Tuning a minibinder against an antibiotic biosynthesis monooxygenase

An arginine, flanked in sequence by a second arginine and a cysteine, sits on a helix of an antibiotic biosynthesis monooxygenase from Gammaproteobacteria. The surface around it is the target of a 65-residue helical minibinder.

Target sequence: MPQGRFIQPLMAGITTQGAKVFIAVYEFQIKDNMELLFREAWLEVTKSIYQNCGSFGSRLHTSETPNILIGYAQWPSREQWEKDHELTDALYAKARNGMRRCLVQTKTVYKLEVCDDYLQTVLA

Starting binder: QKPTLSEAVGVIRKTLGVEEFIEAFSAVIDREIALRKQGVKVDDEKIDEVARETAKEFLEAGANQ

Predicted starting complex, target first:
């Protein structure tokens, strides 16, 4: 029954065959007075990751809790996110170290697969 | 009226760029650690002082380039 094998229909172009966009959500607890350094360093780190590791990009958010920032990163798959990415760029190394030194603690708080997606381009 | 850590090192970001900003902030952290290892009490006022001196050094070095 060939027609019985075709699922009718895929979500309006949101899910693709076998490929699931993977989302990592991070909680960053920042030392007092270090948010500015953290945000600049984080931006340089995420740029390098996007350019060299195949990420789909990321976003950093303030929260209602002082010194807590939330990172949201998109990847083509969990496997791509889990790879040991060997980045040797000097600016990346300095930025990653700067980021770490701002931190009291960091956690990966969610590991998600997009099942349905209706995000629209509303951020300017 | 004296600049805080963020204000002092923030001038470096605008004046010299992101690499120097990260380096200057990292230097402040290293100096804090060194002071603590020497037994110096490092409160917020002390760290702001270290940051101002560190930023001055970076700005002077950048002006000579």

All structures here are computed, and every effect on binding is a prediction that no experiment has checked. Each mutant is built from the best design so far and compared with it.

Problem: What does F25R, an arginine in place of an aromatic ring, do in the binder's second helix?

Solution: This mutant is expected to be a weaker binder. Binder Phe25 rests against target Leu37, whereas the arginine version finds no reliable placement on the target. A charged group probably suits this greasy spot poorly. The starting design stays.

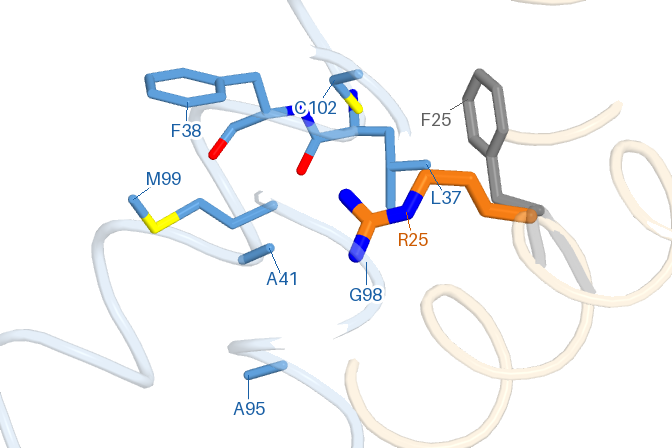
F25R laid onto the earlier design's pose, with the old side chain gray, the new one orange, and target residues including Leu37, Gly98 and Cys102 blue. These views use one predicted model apiece and draw its polar contacts as dashes; the description keeps to bonds found in a majority of the models.

Problem: How does V9M, in the first helix, affect the binder?

Solution: A much stronger binder is expected. Binder Val9 has no consistent contact with the target, but methionine reaches target Leu37. Its longer, flexible side chain seems to bridge a gap that valine cannot. V9M is carried forward.

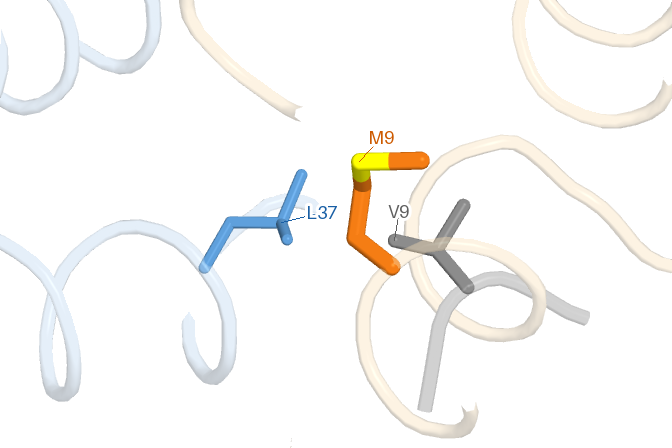
V9M beside target Leu37.

Problem: What happens when E23W puts a large ring on the second helix?

Solution: The result is expected to be a weaker binder. Binder Glu23 lies against target Lys94 and forms a salt bridge with it. Tryptophan still touches the lysine but cannot pair with its charge, which likely accounts for the loss. Glu23 is retained.

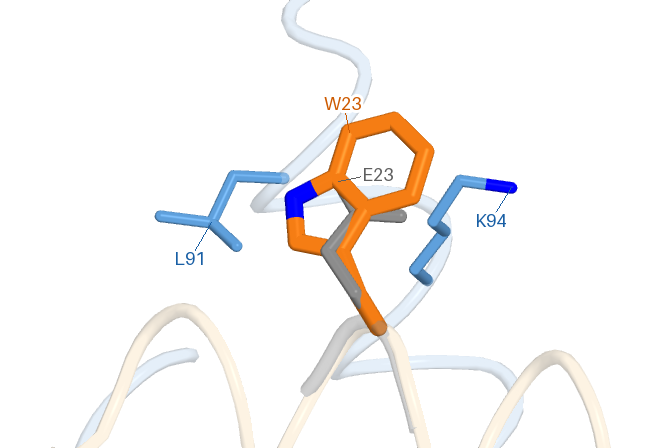
E23W with target Leu91 and Lys94.

Problem: Does I22L, which moves a side-chain branch in the second helix, matter?

Solution: Predicted binding is about the same. Binder Ile22 touches target Glu44, Leu91, Lys94 and Ala95, and leucine keeps all of these except Lys94. Either hydrophobic shape appears acceptable, and Ile22 stays.

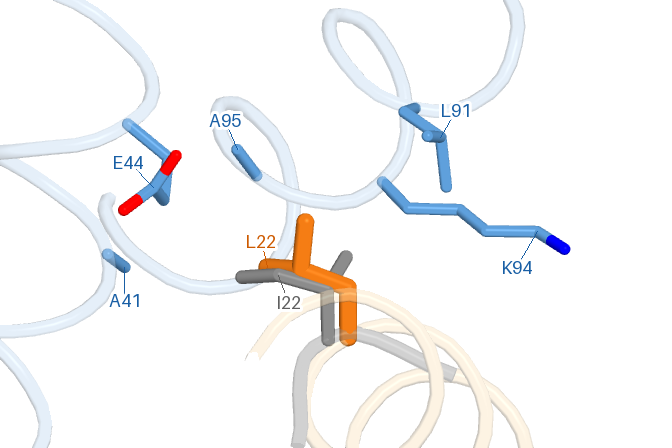
I22L among target Glu44, Leu91, Lys94 and Ala95.

Problem: What follows from F25L, a smaller hydrophobic residue in the second helix?

Solution: This one is expected to be a much weaker binder. In the best design so far, Phe25 spans target Leu37, Gly98, Arg101 and Cys102. Leucine instead meets target Leu37, Glu40 and Ala41, the binder shifts, and its Ser6 loses touch with target Leu37. Being hydrophobic is apparently not enough, and the ring's size and shape may be needed to join both sides of the site. Phe25 remains.

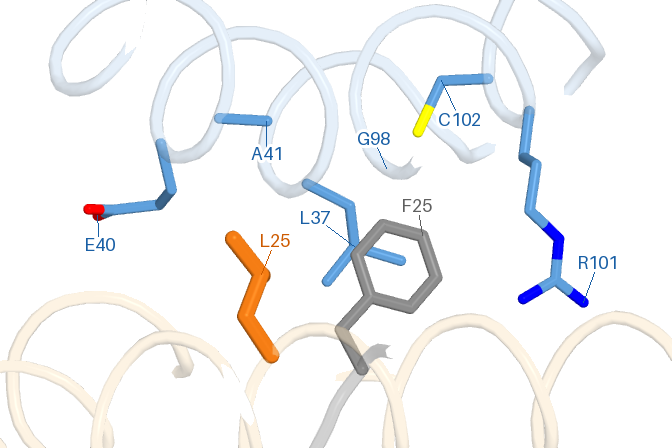
F25L with target Leu37, Glu40, Ala41, Gly98, Arg101 and Cys102.

Problem: How does the design respond to V18E, a negative charge early in the second helix?

Solution: It is expected to be a stronger binder. Binder Val18 touches target Glu44, while the new glutamate lies against target Leu36 in a shifted pose. Binder Leu5, Ser6 and Met9 leave target Leu37, but Leu5 gains target Met34 and Arg101, and Ser6 also meets that methionine. The glutamate forms no salt bridge, so the benefit may come from this reseating. V18E joins V9M.

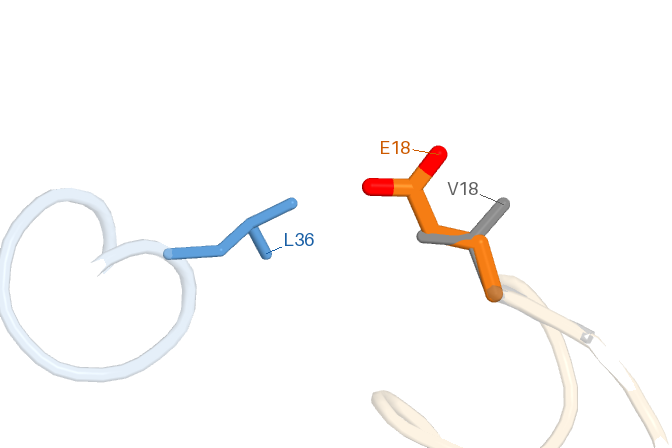
V18E near target Leu36, with the old binder laid onto the new pose.

Problem: What about F25D, a short acidic side chain in the second helix?

Solution: The expectation is a much weaker binder. Binder Phe25 now nestles among target Met34, Leu37, Gly98, Arg101 and Cys102, and with aspartate no convincing bound arrangement emerges. Even with an arginine nearby, losing the ring and burying a charge probably cost too much. The change is dropped.

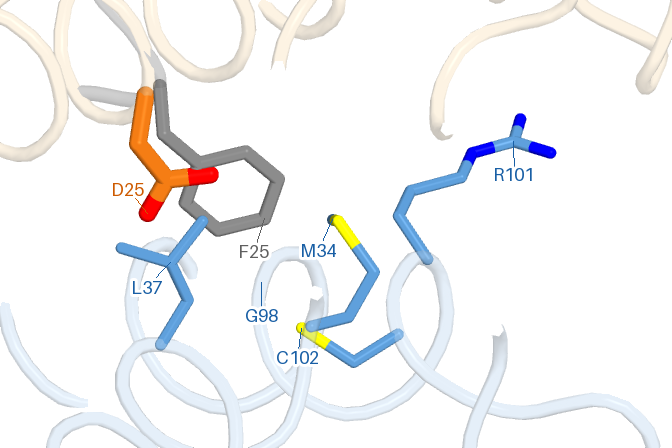
F25D laid onto the earlier design's pose, with target Met34, Leu37, Gly98, Arg101 and Cys102.

Problem: What does reversing a charge with R36E do, late in the second helix?

Solution: The mutant is expected to bind about equally well. Binder Arg36 sits near the like charges of target Arg100 and Arg101, and glutamate replaces that arrangement with a salt bridge to Arg100. The contacts do not explain why this brings no gain. The change is not kept here.

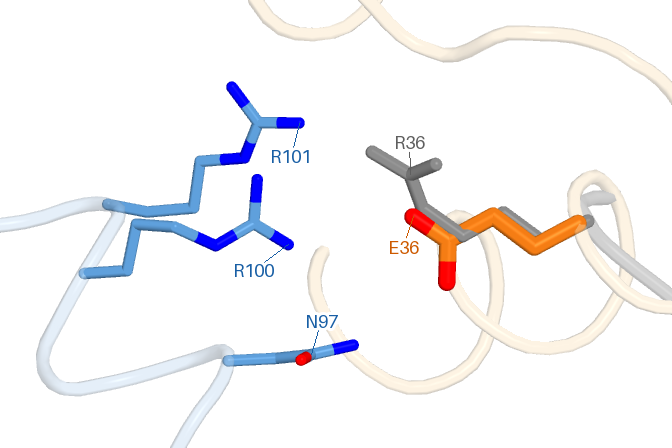
R36E with target Asn97, Arg100 and Arg101.

Problem: How does F21Q, a polar amide replacing a ring in the second helix, fare?

Solution: It is expected to make a much weaker binder. Binder Phe21 covers target Leu36 and Leu37, and the glutamine mutant cannot be placed with any certainty. In this design, the ring's hydrophobic contact seems to help seat the binder. The mutant is set aside.

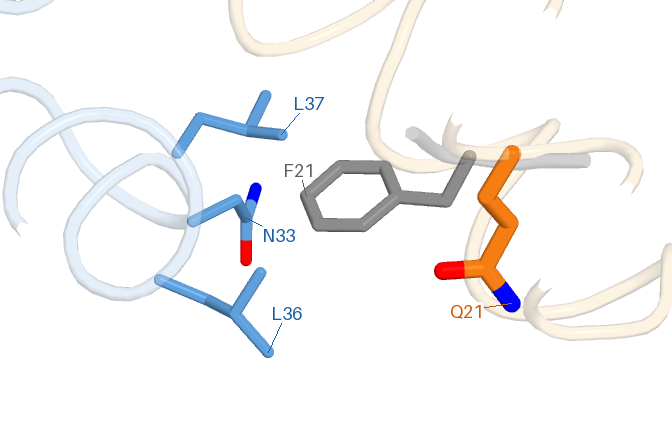
F21Q laid onto the earlier design's pose, near target Asn33, Leu36 and Leu37.

Problem: What is the effect of D30F, midway along the second helix?

Solution: The mutant is expected to be a far weaker binder. Binder Asp30 forms a salt bridge with target Lys94, while phenylalanine merely leans on it. As with E23W, an aromatic contact appears to be a poor substitute for pairing with this lysine's charge. Asp30 stays.

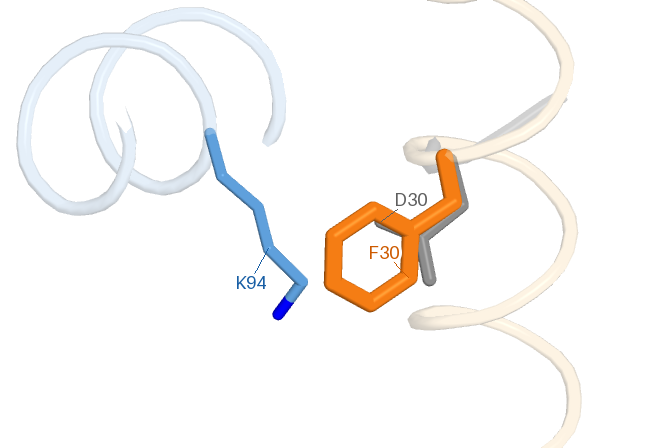
D30F beside target Lys94.

Problem: What happens when G10Q adds a side chain to the first helix?

Solution: Expected binding is essentially unchanged. Binder Gly10 only grazes target Asn33, and glutamine makes fuller contact with it. That extra contact with a polar residue seems to be worth little, so Gly10 remains.

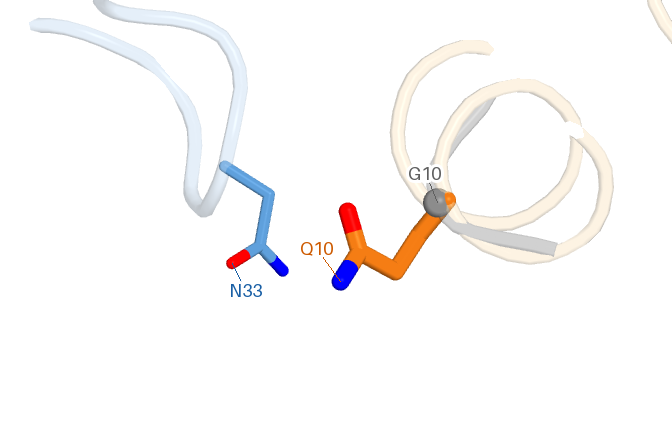
G10Q beside target Asn33.

Problem: What do F21Q, I33T and R36E do together in the second helix?

Solution: The combination is expected to be a stronger binder. Where binder Phe21 touches target Leu36 and Leu37, Gln21 keeps the Leu37 contact and hydrogen bonds to the backbone of target Asn33. Binder Thr33 gives up the contact that Ile33 makes with target Lys94. Binder Glu36 has no lasting partner, but it removes a positive charge near target Arg100 and Arg101.

Elsewhere, binder Ser6 gains a backbone hydrogen bond with target Asn33, binder Met9 moves from target Met34 to Leu37, and binder Ile22 picks up target Glu40. Alone, F21Q is predicted to be very harmful and R36E neutral, while I33T is never tried separately. The changes probably depend on one another, and none can take sole credit. All three are carried forward.

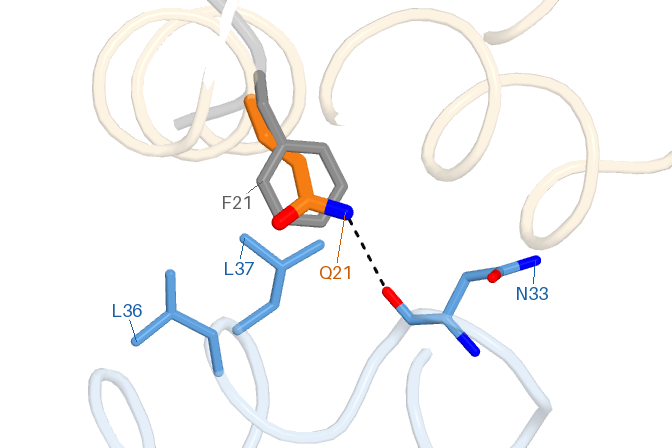
F21Q, from the combined mutant, with target Asn33, Leu36 and Leu37.

Problem: Does E7S, in the first helix, make a difference?

Solution: A much weaker binder is expected. Binder Glu7 just brushes target Asn33, and serine has no stable contact. So small a difference does not explain the result, although serine's lower preference for helices could contribute. Glu7 is kept.

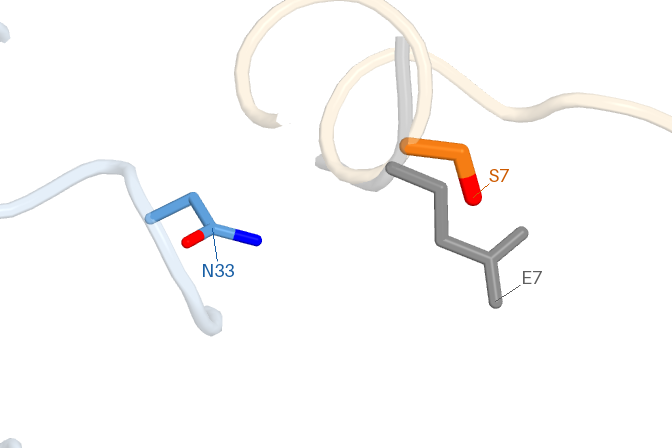
E7S near target Asn33.

Problem: What does I47D, an acid replacing a hydrophobic residue, do in the third helix?

Solution: This is expected to be a much weaker binder. Binder Ile47 rests on target Arg101, and aspartate keeps that contact while adding a salt bridge. However, binder Asp44 loses its own bridge to that arginine, and binder Glu32 loses its hydrogen bond to target Asn97 and its bridge to target Arg100. The added acid seems to disrupt an existing polar network. Ile47 stays.

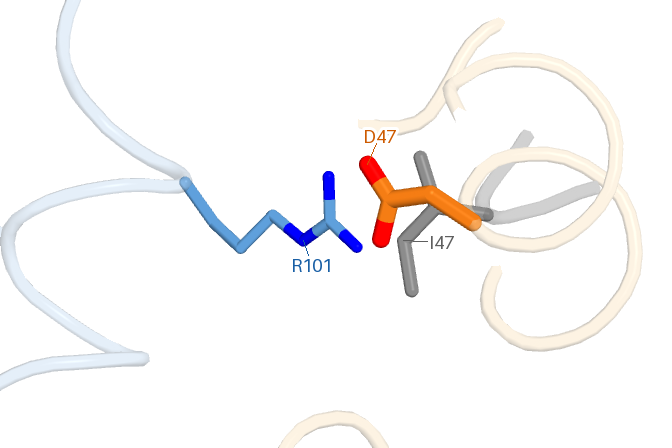
I47D beside target Arg101.

Problem: How does I29L, in the middle of the second helix, turn out?

Solution: Neither a stronger nor a weaker binder is expected. Binder Ile29 lies against target Lys94, Asn97, Gly98 and Arg101. Leucine loses only the arginine, which may matter little because other binder residues also engage it. Ile29 remains.

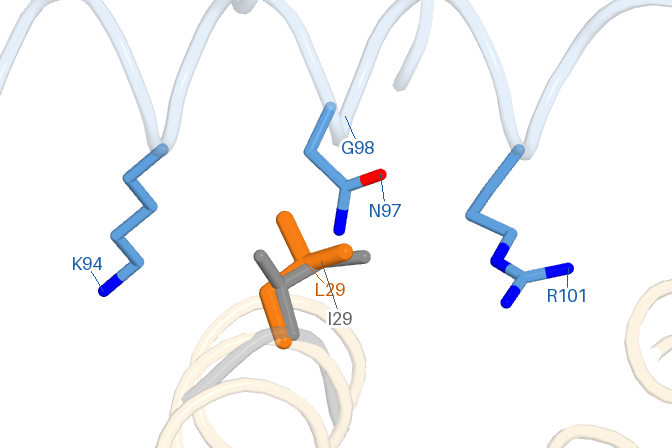
I29L with target Lys94, Asn97, Gly98 and Arg101.

Problem: What comes of combining E18H and F25M in the second helix with D44G in the third?

Solution: Together they are expected to give a much weaker binder. Beforehand, binder Glu18 touches target Leu36, binder Phe25 sits among target Met34, Leu37, Gly98, Arg101 and Cys102, and binder Asp44 forms a salt bridge with target Arg101. Afterward, the model settles on no dependable pose. Losing the ring is a plausible cause, given the other changes at that position, but the three effects cannot be separated. None is kept.

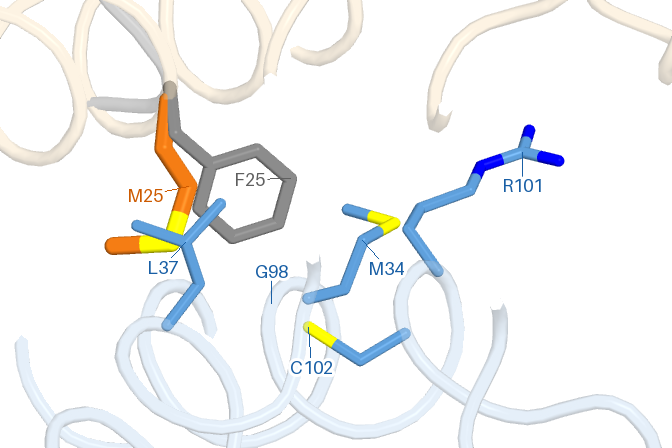
F25M, from the combined mutant laid onto the earlier design's pose, with target Met34, Leu37, Gly98, Arg101 and Cys102.

The best design overall carries V9M, V18E, F21Q, I33T and R36E. It is expected to be a much stronger binder than the starting design, and its interface is modeled with confidence.

Final binder: QKPTLSEAMGVIRKTLGEEEQIEAFSAVIDRETALEKQGVKVDDEKIDEVARETAKEFLEAGANQ

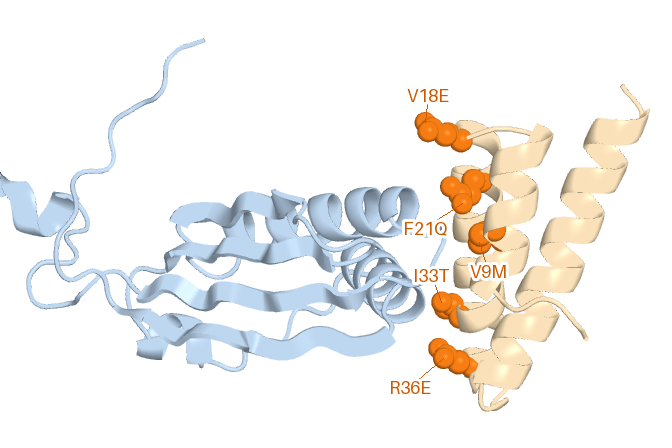
The whole final complex, with the target pale blue, the binder pale orange, and side chains that differ from the start as orange spheres.

The predictions favor a hydrophobic center built around binder Phe25, which fits among target Met34, Leu37, Gly98, Arg101 and Cys102. Beside it, a long nonpolar side chain such as binder Met9 reaches target Leu37, and binder Leu5 covers target Met34 and Arg101. Binder positions 22 and 29 accept either isoleucine or leucine in the designs where they are compared.

Around that center, the models favor well-placed acids facing the target's basic helix: binder Asp30 for target Lys94, binder Glu32 for target Asn97, Arg100 and Arg101, and binder Asp44 for target Arg101, with binder position 47 left hydrophobic. They also prefer glutamate at binder positions 7, 18 and 23 to the alternatives tried. Binder Gln21 can bond to the backbone of target Asn33, but is favored only in the company of I33T and R36E.

The changes to avoid, by these predictions, are putting a smaller or charged residue in place of binder Phe25, trading a salt bridge to target Lys94 for an aromatic contact, and adding an acid at binder position 47, where it appears to compete with the partners that the target's arginines already have.